# A minibinder against ImuA

The starting design was a 63-residue minibinder modelled against protein ImuA from Rhodobacterales.

Target sequence: MLELWPDVYLTLGRVHEACGPSRRSLAIMIAQKTQGPIFWIVPQWGTDYLHADGMISFINPGRLTFLSPKRAEDILWCVEEVLRSGAVPLVVVDLPSLPALTPIRRLHLAAETGMSDGTSRPLGLLLTPGDGGAPGVESRWQLTASHQGPNNSWQLERIRSRTDAPRSWQLSLNPSGYELRPFRKGSKLYSGE

Starting binder sequence: MKTKEEIREEYKKILEERLLDWYENIKGKFFTIDLTDDISAKVLGGETFLEIVMMVLKRLIKR

Modelled complex:
Amino acid sequence: MLELWPDVYLTLGRVHEACGPSRRSLAIMIAQKTQGPIFWIVPQWGTDYLHADGMISFINPGRLTFLSPKRAEDILWCVEEVLRSGAVPLVVVDLPSLPALTPIRRLHLAAETGMSDGTSRPLGLLLTPGDGGAPGVESRWQLTASHQGPNNSWQLERIRSRTDAPRSWQLSLNPSGYELRPFRKGSKLYSGE
Amino acid sequence: MKTKEEIREEYKKILEERLLDWYENIKGKFFTIDLTDDISAKVLGGETFLEIVMMVLKRLIKR
Repeated sequence: MLELWPDVYLTLGRVHEACGPSRRSLAIMIAQKTQGPIFWIVPQWGTDYLHADGMISFINPGRLTFLSPKRAEDILWCVEEVLRSGAVPLVVVDLPSLPALTPIRRLHLAAETGMSDGTSRPLGLLLTPGDGGAPGVESRWQLTASHQGPNNSWQLERIRSRTDAPRSWQLSLNPSGYELRPFRKGSKLYSGE
Repeated sequence: MKTKEEIREEYKKILEERLLDWYENIKGKFFTIDLTDDISAKVLGGETFLEIVMMVLKRLIKR
């Protein structure tokens, strides 16, 4: 398990989903908790890799390799091959639309192969539009900015997990680092308890 | 037209040239490599993970 913050875990060797307007920020926050190379798949017809370039300053850019396939059918194939290599601890893909179940099952199988053949337990991270909904993901997370001013604050939501109930947190970035707090008002209500 | 071996040799040459430029004059810049007609990579030259990155990129050109 990768621990991002107290009570916030990602199962290694699995494919997870991040959605919401700040999903690329969440990807960078996850990357900060990992070591080694990162592959980030951004389709050539997509414009969202420019936002990822703007976030490079939060991690060592020497970790990043961007892959830009021209054809839609190559997007998840690239992810699959990178996961299968077993050499890349984090693979991020910026998806313009929700994927089908069969490709996601192939990603999980590729990650299993990568773990058995390689030296890393890879994490696959699908960045999806809207409220997400990629079928077969291990967990689904949403990040939404709470403030636009000098305060860096977000709402983090675990929408779905194979192992854990839905739950929400307030996430803040302070000079000393990230601070995570359960949603005080209705936090148990949002966690589905 | 291009074989897998020809493509592999082409991008090795490109990386070596860009690593030399990076070492002498420019740090932290990404440069673009066309792996195939349909897939390109943007790679930061001269970084610690270059051998791993190249190994992974080879998987994408075996077509």

The binder's second strand lay alongside a target strand, with backbone hydrogen bonds from binder S40 and K42 to target S68 and F66. Its second helix covered a largely nonpolar surface that included target F39, L67, W77, C78 and V82. Near the end of the chain, binder R59 and R63 formed salt bridges with target E81 and D74.

All structures and binding effects described here were computed, and none was measured. Each trial was compared with the best design up to that point, called the reference, and mutations were carried forward only when their design became the new reference.

## The second strand and its flanking loops

Trial 1 changed T to V at position 48, a binder loop residue with no steady target contact. Predicted affinity stayed about the same. Valine made no contact either, so the hydroxyl it replaced apparently mattered little in this design.

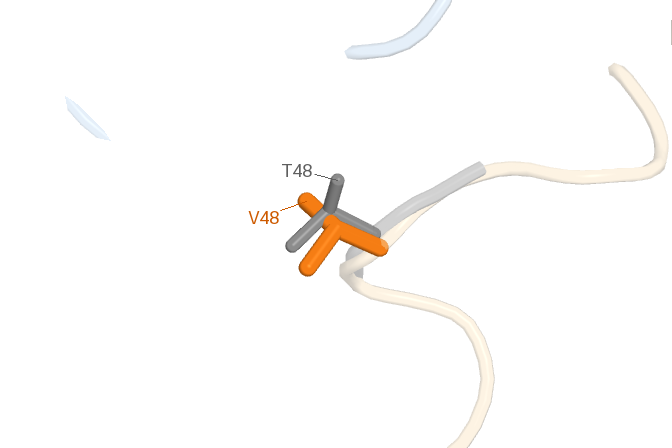
T to V at position 48, with no target residue near enough to draw; close-ups show the old side chain in gray, the new one in orange and target residues in blue. In every panel, a dashed line is a polar contact in that particular model; the text follows the consensus of the predictions, so the two can differ.

In trial 2, the mutation was E to D at position 47, where the glutamate rested against target G62. It had little effect on predicted affinity. The shorter aspartate kept the charge but lost the contact, which was probably worth little.

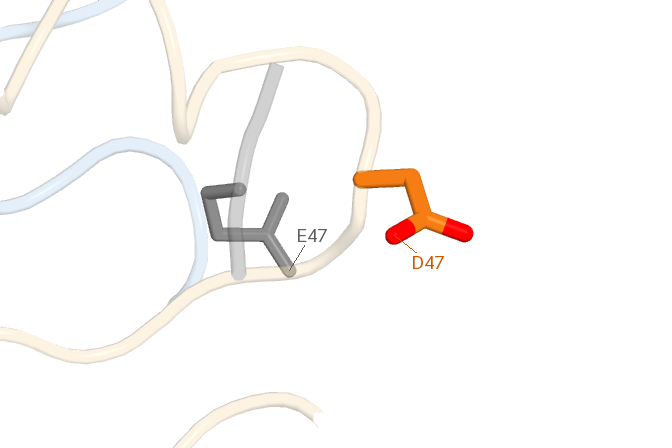
E to D at position 47, with the old binder overlaid on the new pose and no target residue within drawing range.

Trial 3 changed L to G at position 44, at the end of the second strand, where leucine also lay against target G62. This was expected to enhance affinity, and the design became the reference. Glycine formed a backbone hydrogen bond with target L64. Its flexibility may have let the two strands pair further along their length.

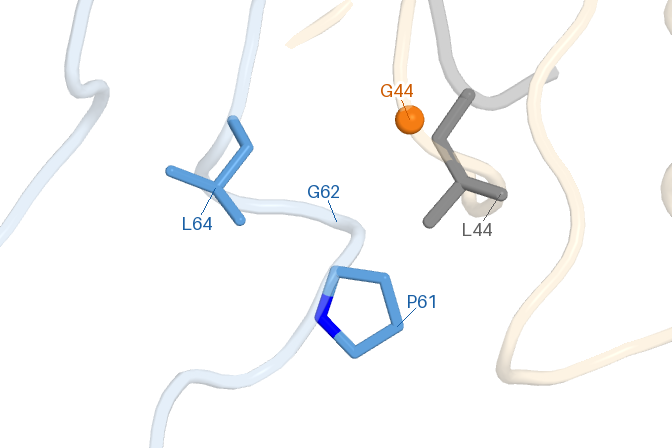
L to G at position 44, beside target P61, G62 and L64.

Trial 4 tried E to D at position 47 on this new reference, where the glutamate had no steady target contact. Predicted affinity was essentially unchanged. Aspartate found no partner either, consistent with a side chain facing solvent.

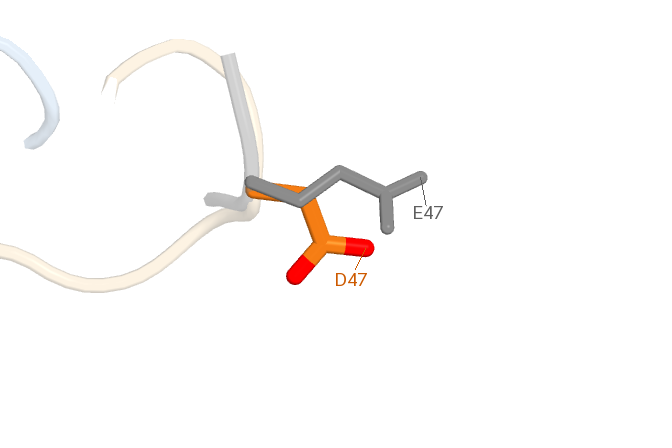
E to D at position 47, with no target residue close enough to show.

Trial 5 combined D to N at position 38 with F to D at position 49. Binder D38 had a backbone hydrogen bond with target K70 and a salt bridge with R71, but sat near the like-charged D74. Binder F49 lay against target G36, P37 and R63. Predicted affinity rose, and both mutations entered the reference.

N38 kept the backbone bond and still touched R71, while D49 only grazed target P37. Binder G45 gained a backbone hydrogen bond with target G62, binder E47 a hydrogen bond with target N60, and binder M55 a contact with target S85. Relief of charge repulsion may have helped, as may a loop settling without its bulky ring, but the trial could not separate the two.

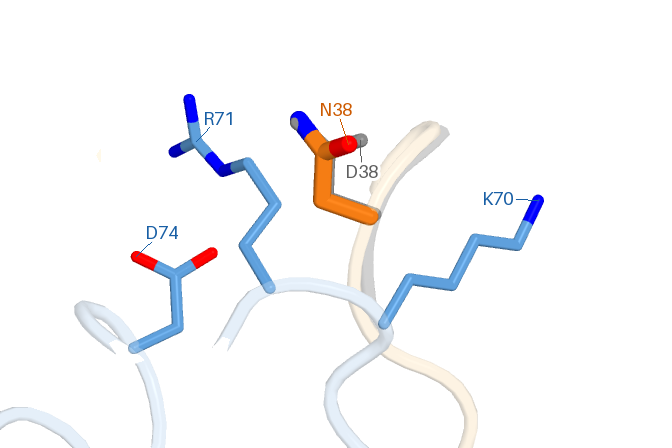
D to N at position 38, with target K70, R71 and D74.

Trial 6 paired F to Y at position 30 with E to V at position 47. Binder F30, in the first strand, touched target P61, L64 and F66, and binder E47 had its bond to target N60. Together, the mutations left predicted affinity about where it was. Tyrosine lay against target H51 and F66, valine brushed G62, and binder D49 moved against target P37. The N60 bond seemed dispensable, unless the other changes made up for it.

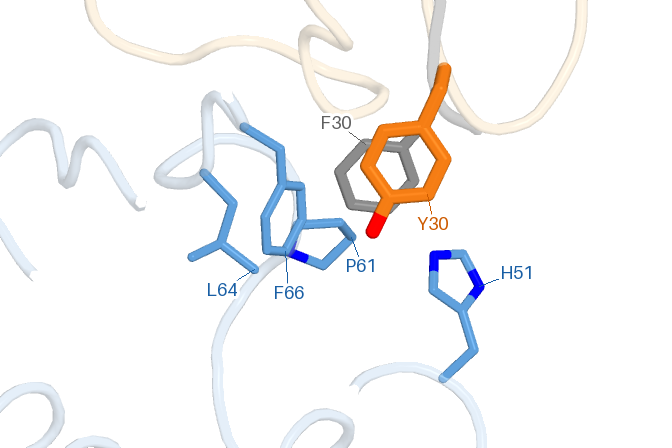
F to Y at position 30, among target H51, P61, L64 and F66.

In trial 7, I became V at position 39, a strand residue nestled against target P69, W77 and C78. No clear change in affinity was predicted. Valine kept P69 and C78 but lost W77, suggesting that a slightly smaller branched, nonpolar side chain was enough here.

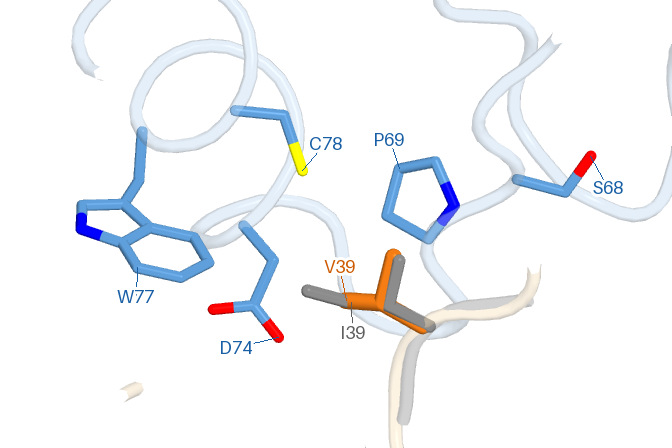
I to V at position 39, with target S68, P69, D74, W77 and C78.

Trial 8 changed T to I at position 48. By now, this threonine touched target G62 and made a hydrogen bond to its backbone. Predicted affinity fell. Isoleucine made no steady contact, and the binder lost its E47 bond to target N60 and its M55 contact with target S85, although binder V56 gained target V88. The hydroxyl probably had a role that it lacked when valine was tried, though the extra bulk of isoleucine may also have counted.

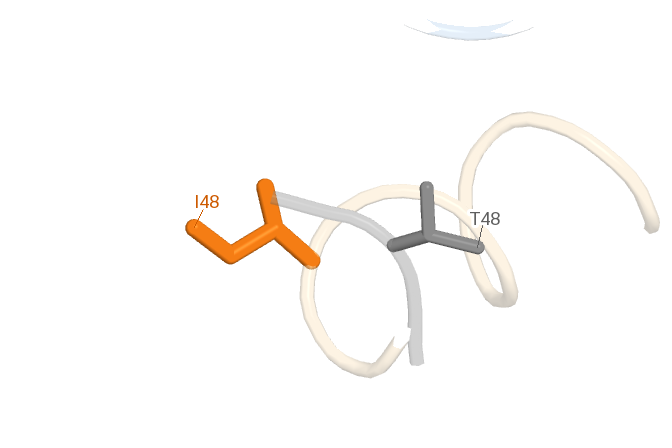
T to I at position 48, with the old binder overlaid on the new pose and no target residue near enough to draw.

## The helix end and the strand beside it

Trial 9 changed L to N at position 60, where the binder's leucine sat among target L67, W77, C78 and E81. Predicted affinity fell sharply, and the variant could not be placed reliably on the target. Burying a polar amide in this mostly nonpolar pocket would likely cost it its water partners while giving up the leucine's close fit.

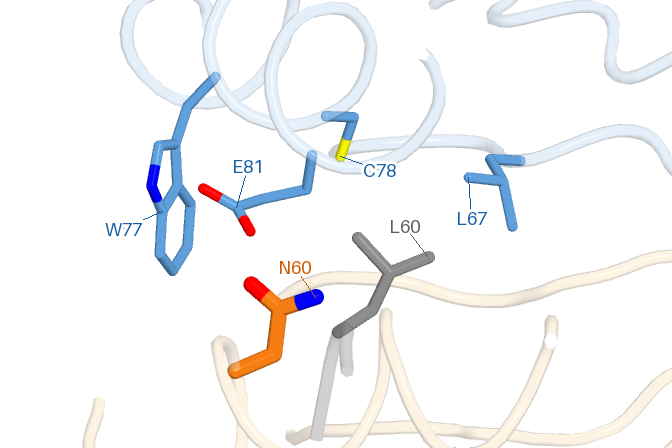
L to N at position 60, with target L67, W77, C78 and E81.

Trial 10 combined A to K at position 41 with R to L at position 63. Binder A41 lightly touched target F66 and L67. Binder R63 lay against target W77 and formed a salt bridge with D74, close to the like-charged R71. The pair was expected to reduce affinity greatly, and no trustworthy binding arrangement emerged. Lysine may have crowded the strand, and leucine could not form the salt bridge, but neither mutation could be blamed alone.

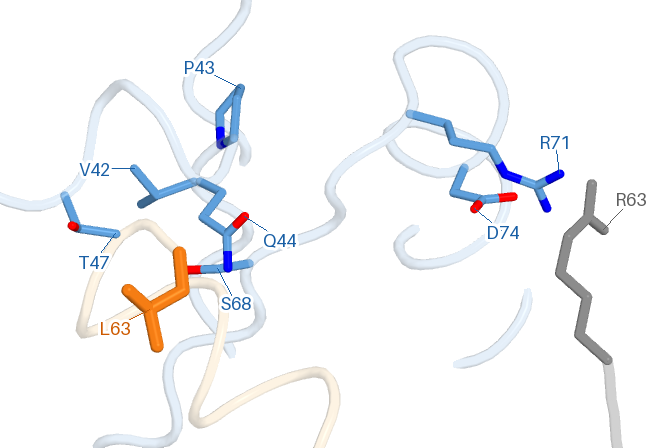
R to L at position 63, with the variant overlaid on the earlier pose near target Q44, S68, R71 and D74.

## The turn after the second strand

Trial 11 changed G to Y at position 44, where glycine had its backbone bond with target L64. Predicted affinity held roughly steady. That bond disappeared, as did the one from binder G45 to target G62. However, tyrosine lay against target P61 and G62, and binder F30 reached target A52. The new contacts may have offset the lost bonds, so small size was not the only solution here.

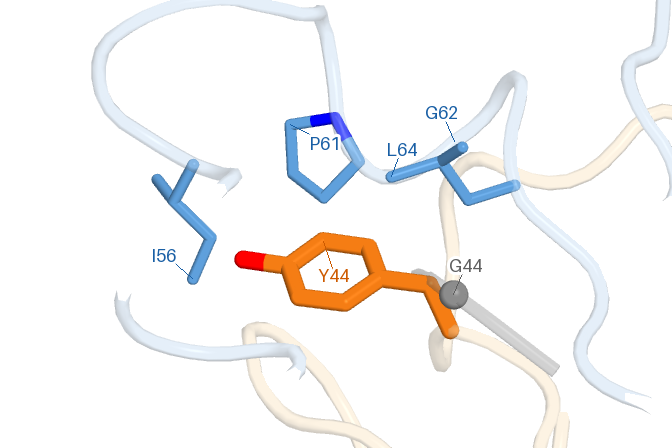
G to Y at position 44, with target I56, P61, G62 and L64.

In trial 12, G became D at position 45, a loop residue whose backbone bonded to target G62. The mutation was expected to reduce affinity. Aspartate made no steady contact, and the changes elsewhere matched those of trial 8, with binder E47 and M55 losing their partners and V56 gaining one. The turn may depend on a backbone shape that glycine adopts most easily.

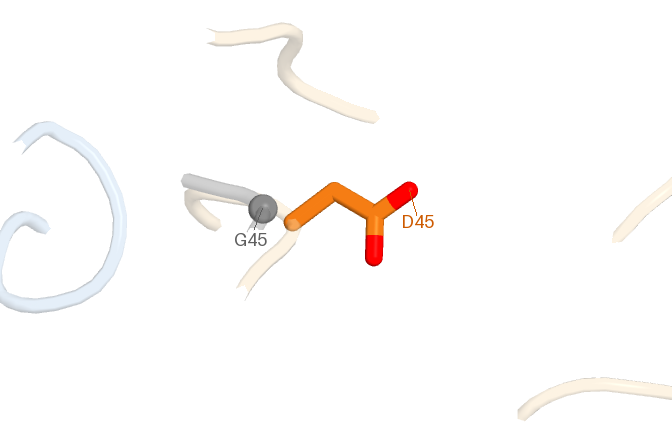
G to D at position 45, with no target residue within drawing range.

## The loop before the first strand

Trial 13 changed I to P at position 26, a binder loop residue with no steady target contact. Predicted affinity rose substantially, and this design became the reference. Proline made no steady contact either. Binder F30 lost target P61 and L64, and binder E47 lost its bond to target N60, so the contacts did not explain the gain. Proline restricts the backbone and might have steadied the binder's own fold.

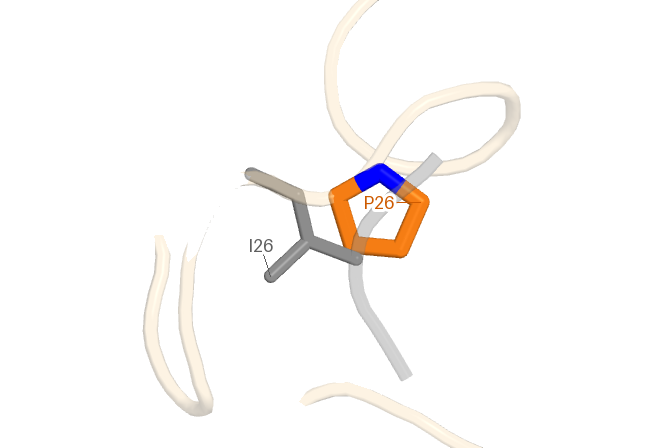
I to P at position 26, with no target residue close enough to show.

## Where helix and strand face the target's sheet

Trial 14 changed L to N at position 57, a helix residue in light contact with target F39, T65 and L67. A large drop in affinity was predicted. Asparagine brushed the same residues, while binder K29 gained target P61 and binder F30 regained P61 and L64. These contacts offered little explanation. The leucine probably belonged to a nonpolar core shared by the binder and the interface, where an amide would fit poorly.

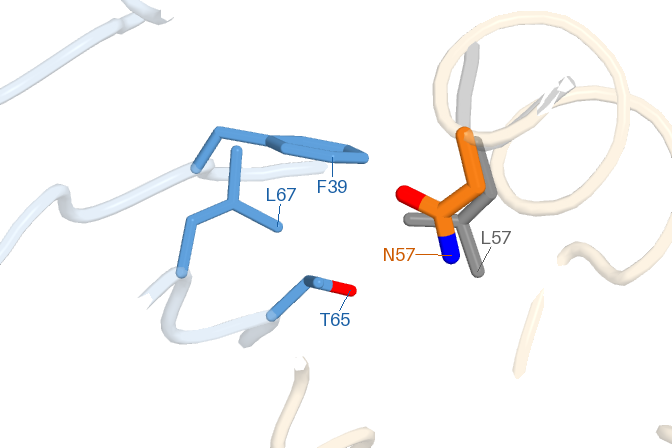
L to N at position 57, facing target F39, T65 and L67.

Trial 15 changed V to N at position 43, a strand residue that grazed target L64 and T65. Predicted affinity dropped steeply. Yet asparagine made a hydrogen bond to T65, and binder F30, D49 and V53 gained contacts with target L64, P37 and F39, respectively. Valine favors strands and buries well, and the new bond apparently could not replace those qualities.

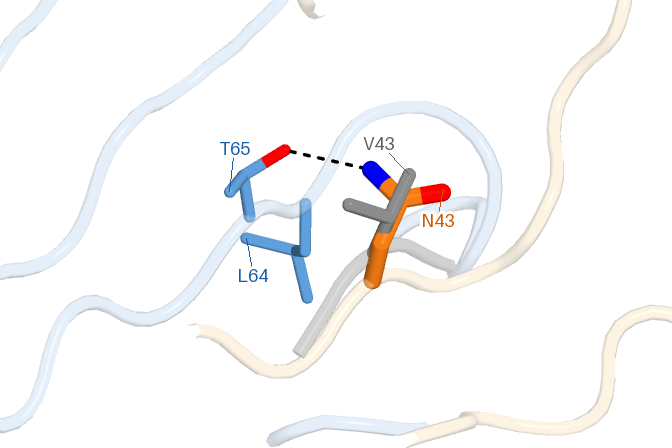
V to N at position 43, beside target L64 and T65.

Trial 16 made two helix mutations, I to Y at position 52 and L to V at position 60. Binder I52 touched target P37 and A87, and L60 filled the pocket of target L67, W77, C78 and E81. The combination was expected to reduce affinity.

Tyrosine kept only A87, and valine just reached L67 and W77. Binder M55 lost target S85, although binder T48 gained a bond to the backbone of target G62 and binder V53 touched target F39. An underfilled pocket would fit the earlier result at position 60, but the tyrosine may have shared responsibility.

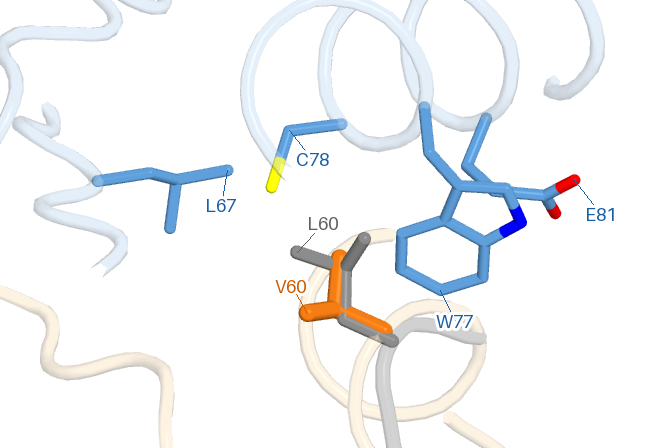
L to V at position 60, with target L67, W77, C78 and E81.

In trial 17, D became Y at position 49, where the binder's aspartate skimmed target P37 and G62. Predicted affinity declined. Tyrosine lay against target G36, P37 and R63, much as the original phenylalanine had, and bonded to the G36 backbone. Binder F30 and V53 also gained contacts. Read alongside trial 5, this suggested that an aromatic ring suited the loop less well than aspartate, despite touching more of the target.

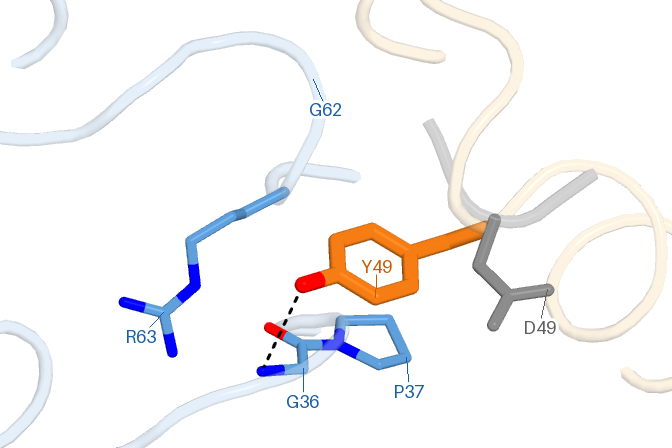
D to Y at position 49, with target G36, P37, G62 and R63.

Trial 18 changed A to L at position 41, where the binder's alanine lightly touched target F66 and L67. Predicted affinity went down. Leucine made only glancing contact with target T65, F66 and L67. Binder I39 shifted from target W77 to L67, and binder F30 gained target L64. The larger side chain probably disturbed its neighbors, as lysine may have done in trial 10.

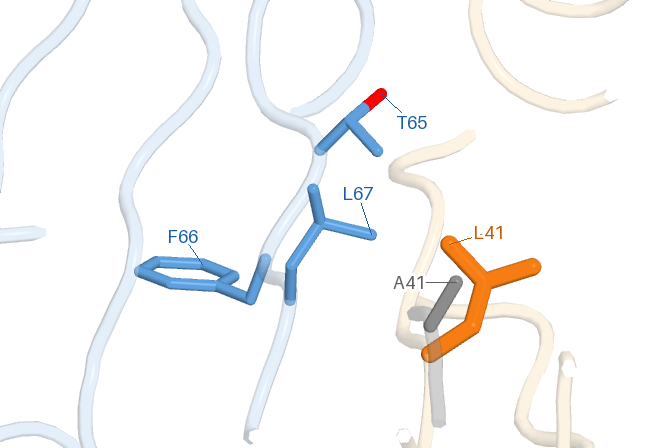
A to L at position 41, next to target T65, F66 and L67.

## What the target wants from a binder

The best design came from trial 13. It carried I to P at position 26, D to N at position 38, L to G at position 44 and F to D at position 49. Its predicted affinity was far above that of the start, and its interface was modelled with confidence.

Final binder sequence: MKTKEEIREEYKKILEERLLDWYENPKGKFFTIDLTDNISAKVGGGETDLEIVMMVLKRLIKR

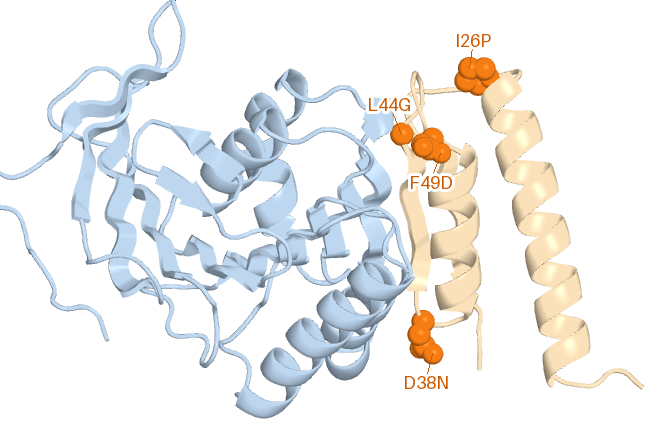
The whole final complex, with the target in pale blue, the binder in pale orange and side chains that differ from the start as orange spheres.

The predictions favored extended backbone pairing, with binder positions 38, 40, 42, 44 and 45 bonded to target K70, S68, F66, L64 and G62. Along this stretch, the binder did best with isoleucine or valine at 39, a small residue at 41, valine at 43 and glycine at 45. Position 44 accepted glycine or tyrosine.

On the binder's helix, the predictions favored leucine at 57 and at 60, the latter filling the pocket beside target W77. Binder I52 and V56 added nonpolar contacts and R59 paired with target E81, though none was tested alone. In the loops, proline at 26, threonine at 48 and aspartate at 49 were preferred. Asparagine at 38 was favored only as part of a pair, and position 47 was tolerant.

The changes to avoid, by these predictions, were polar residues in place of the binder's nonpolar 43, 57 and 60, added bulk at 41, aspartate at 45, isoleucine at 48 and an aromatic ring at 49, even where they brought extra contacts.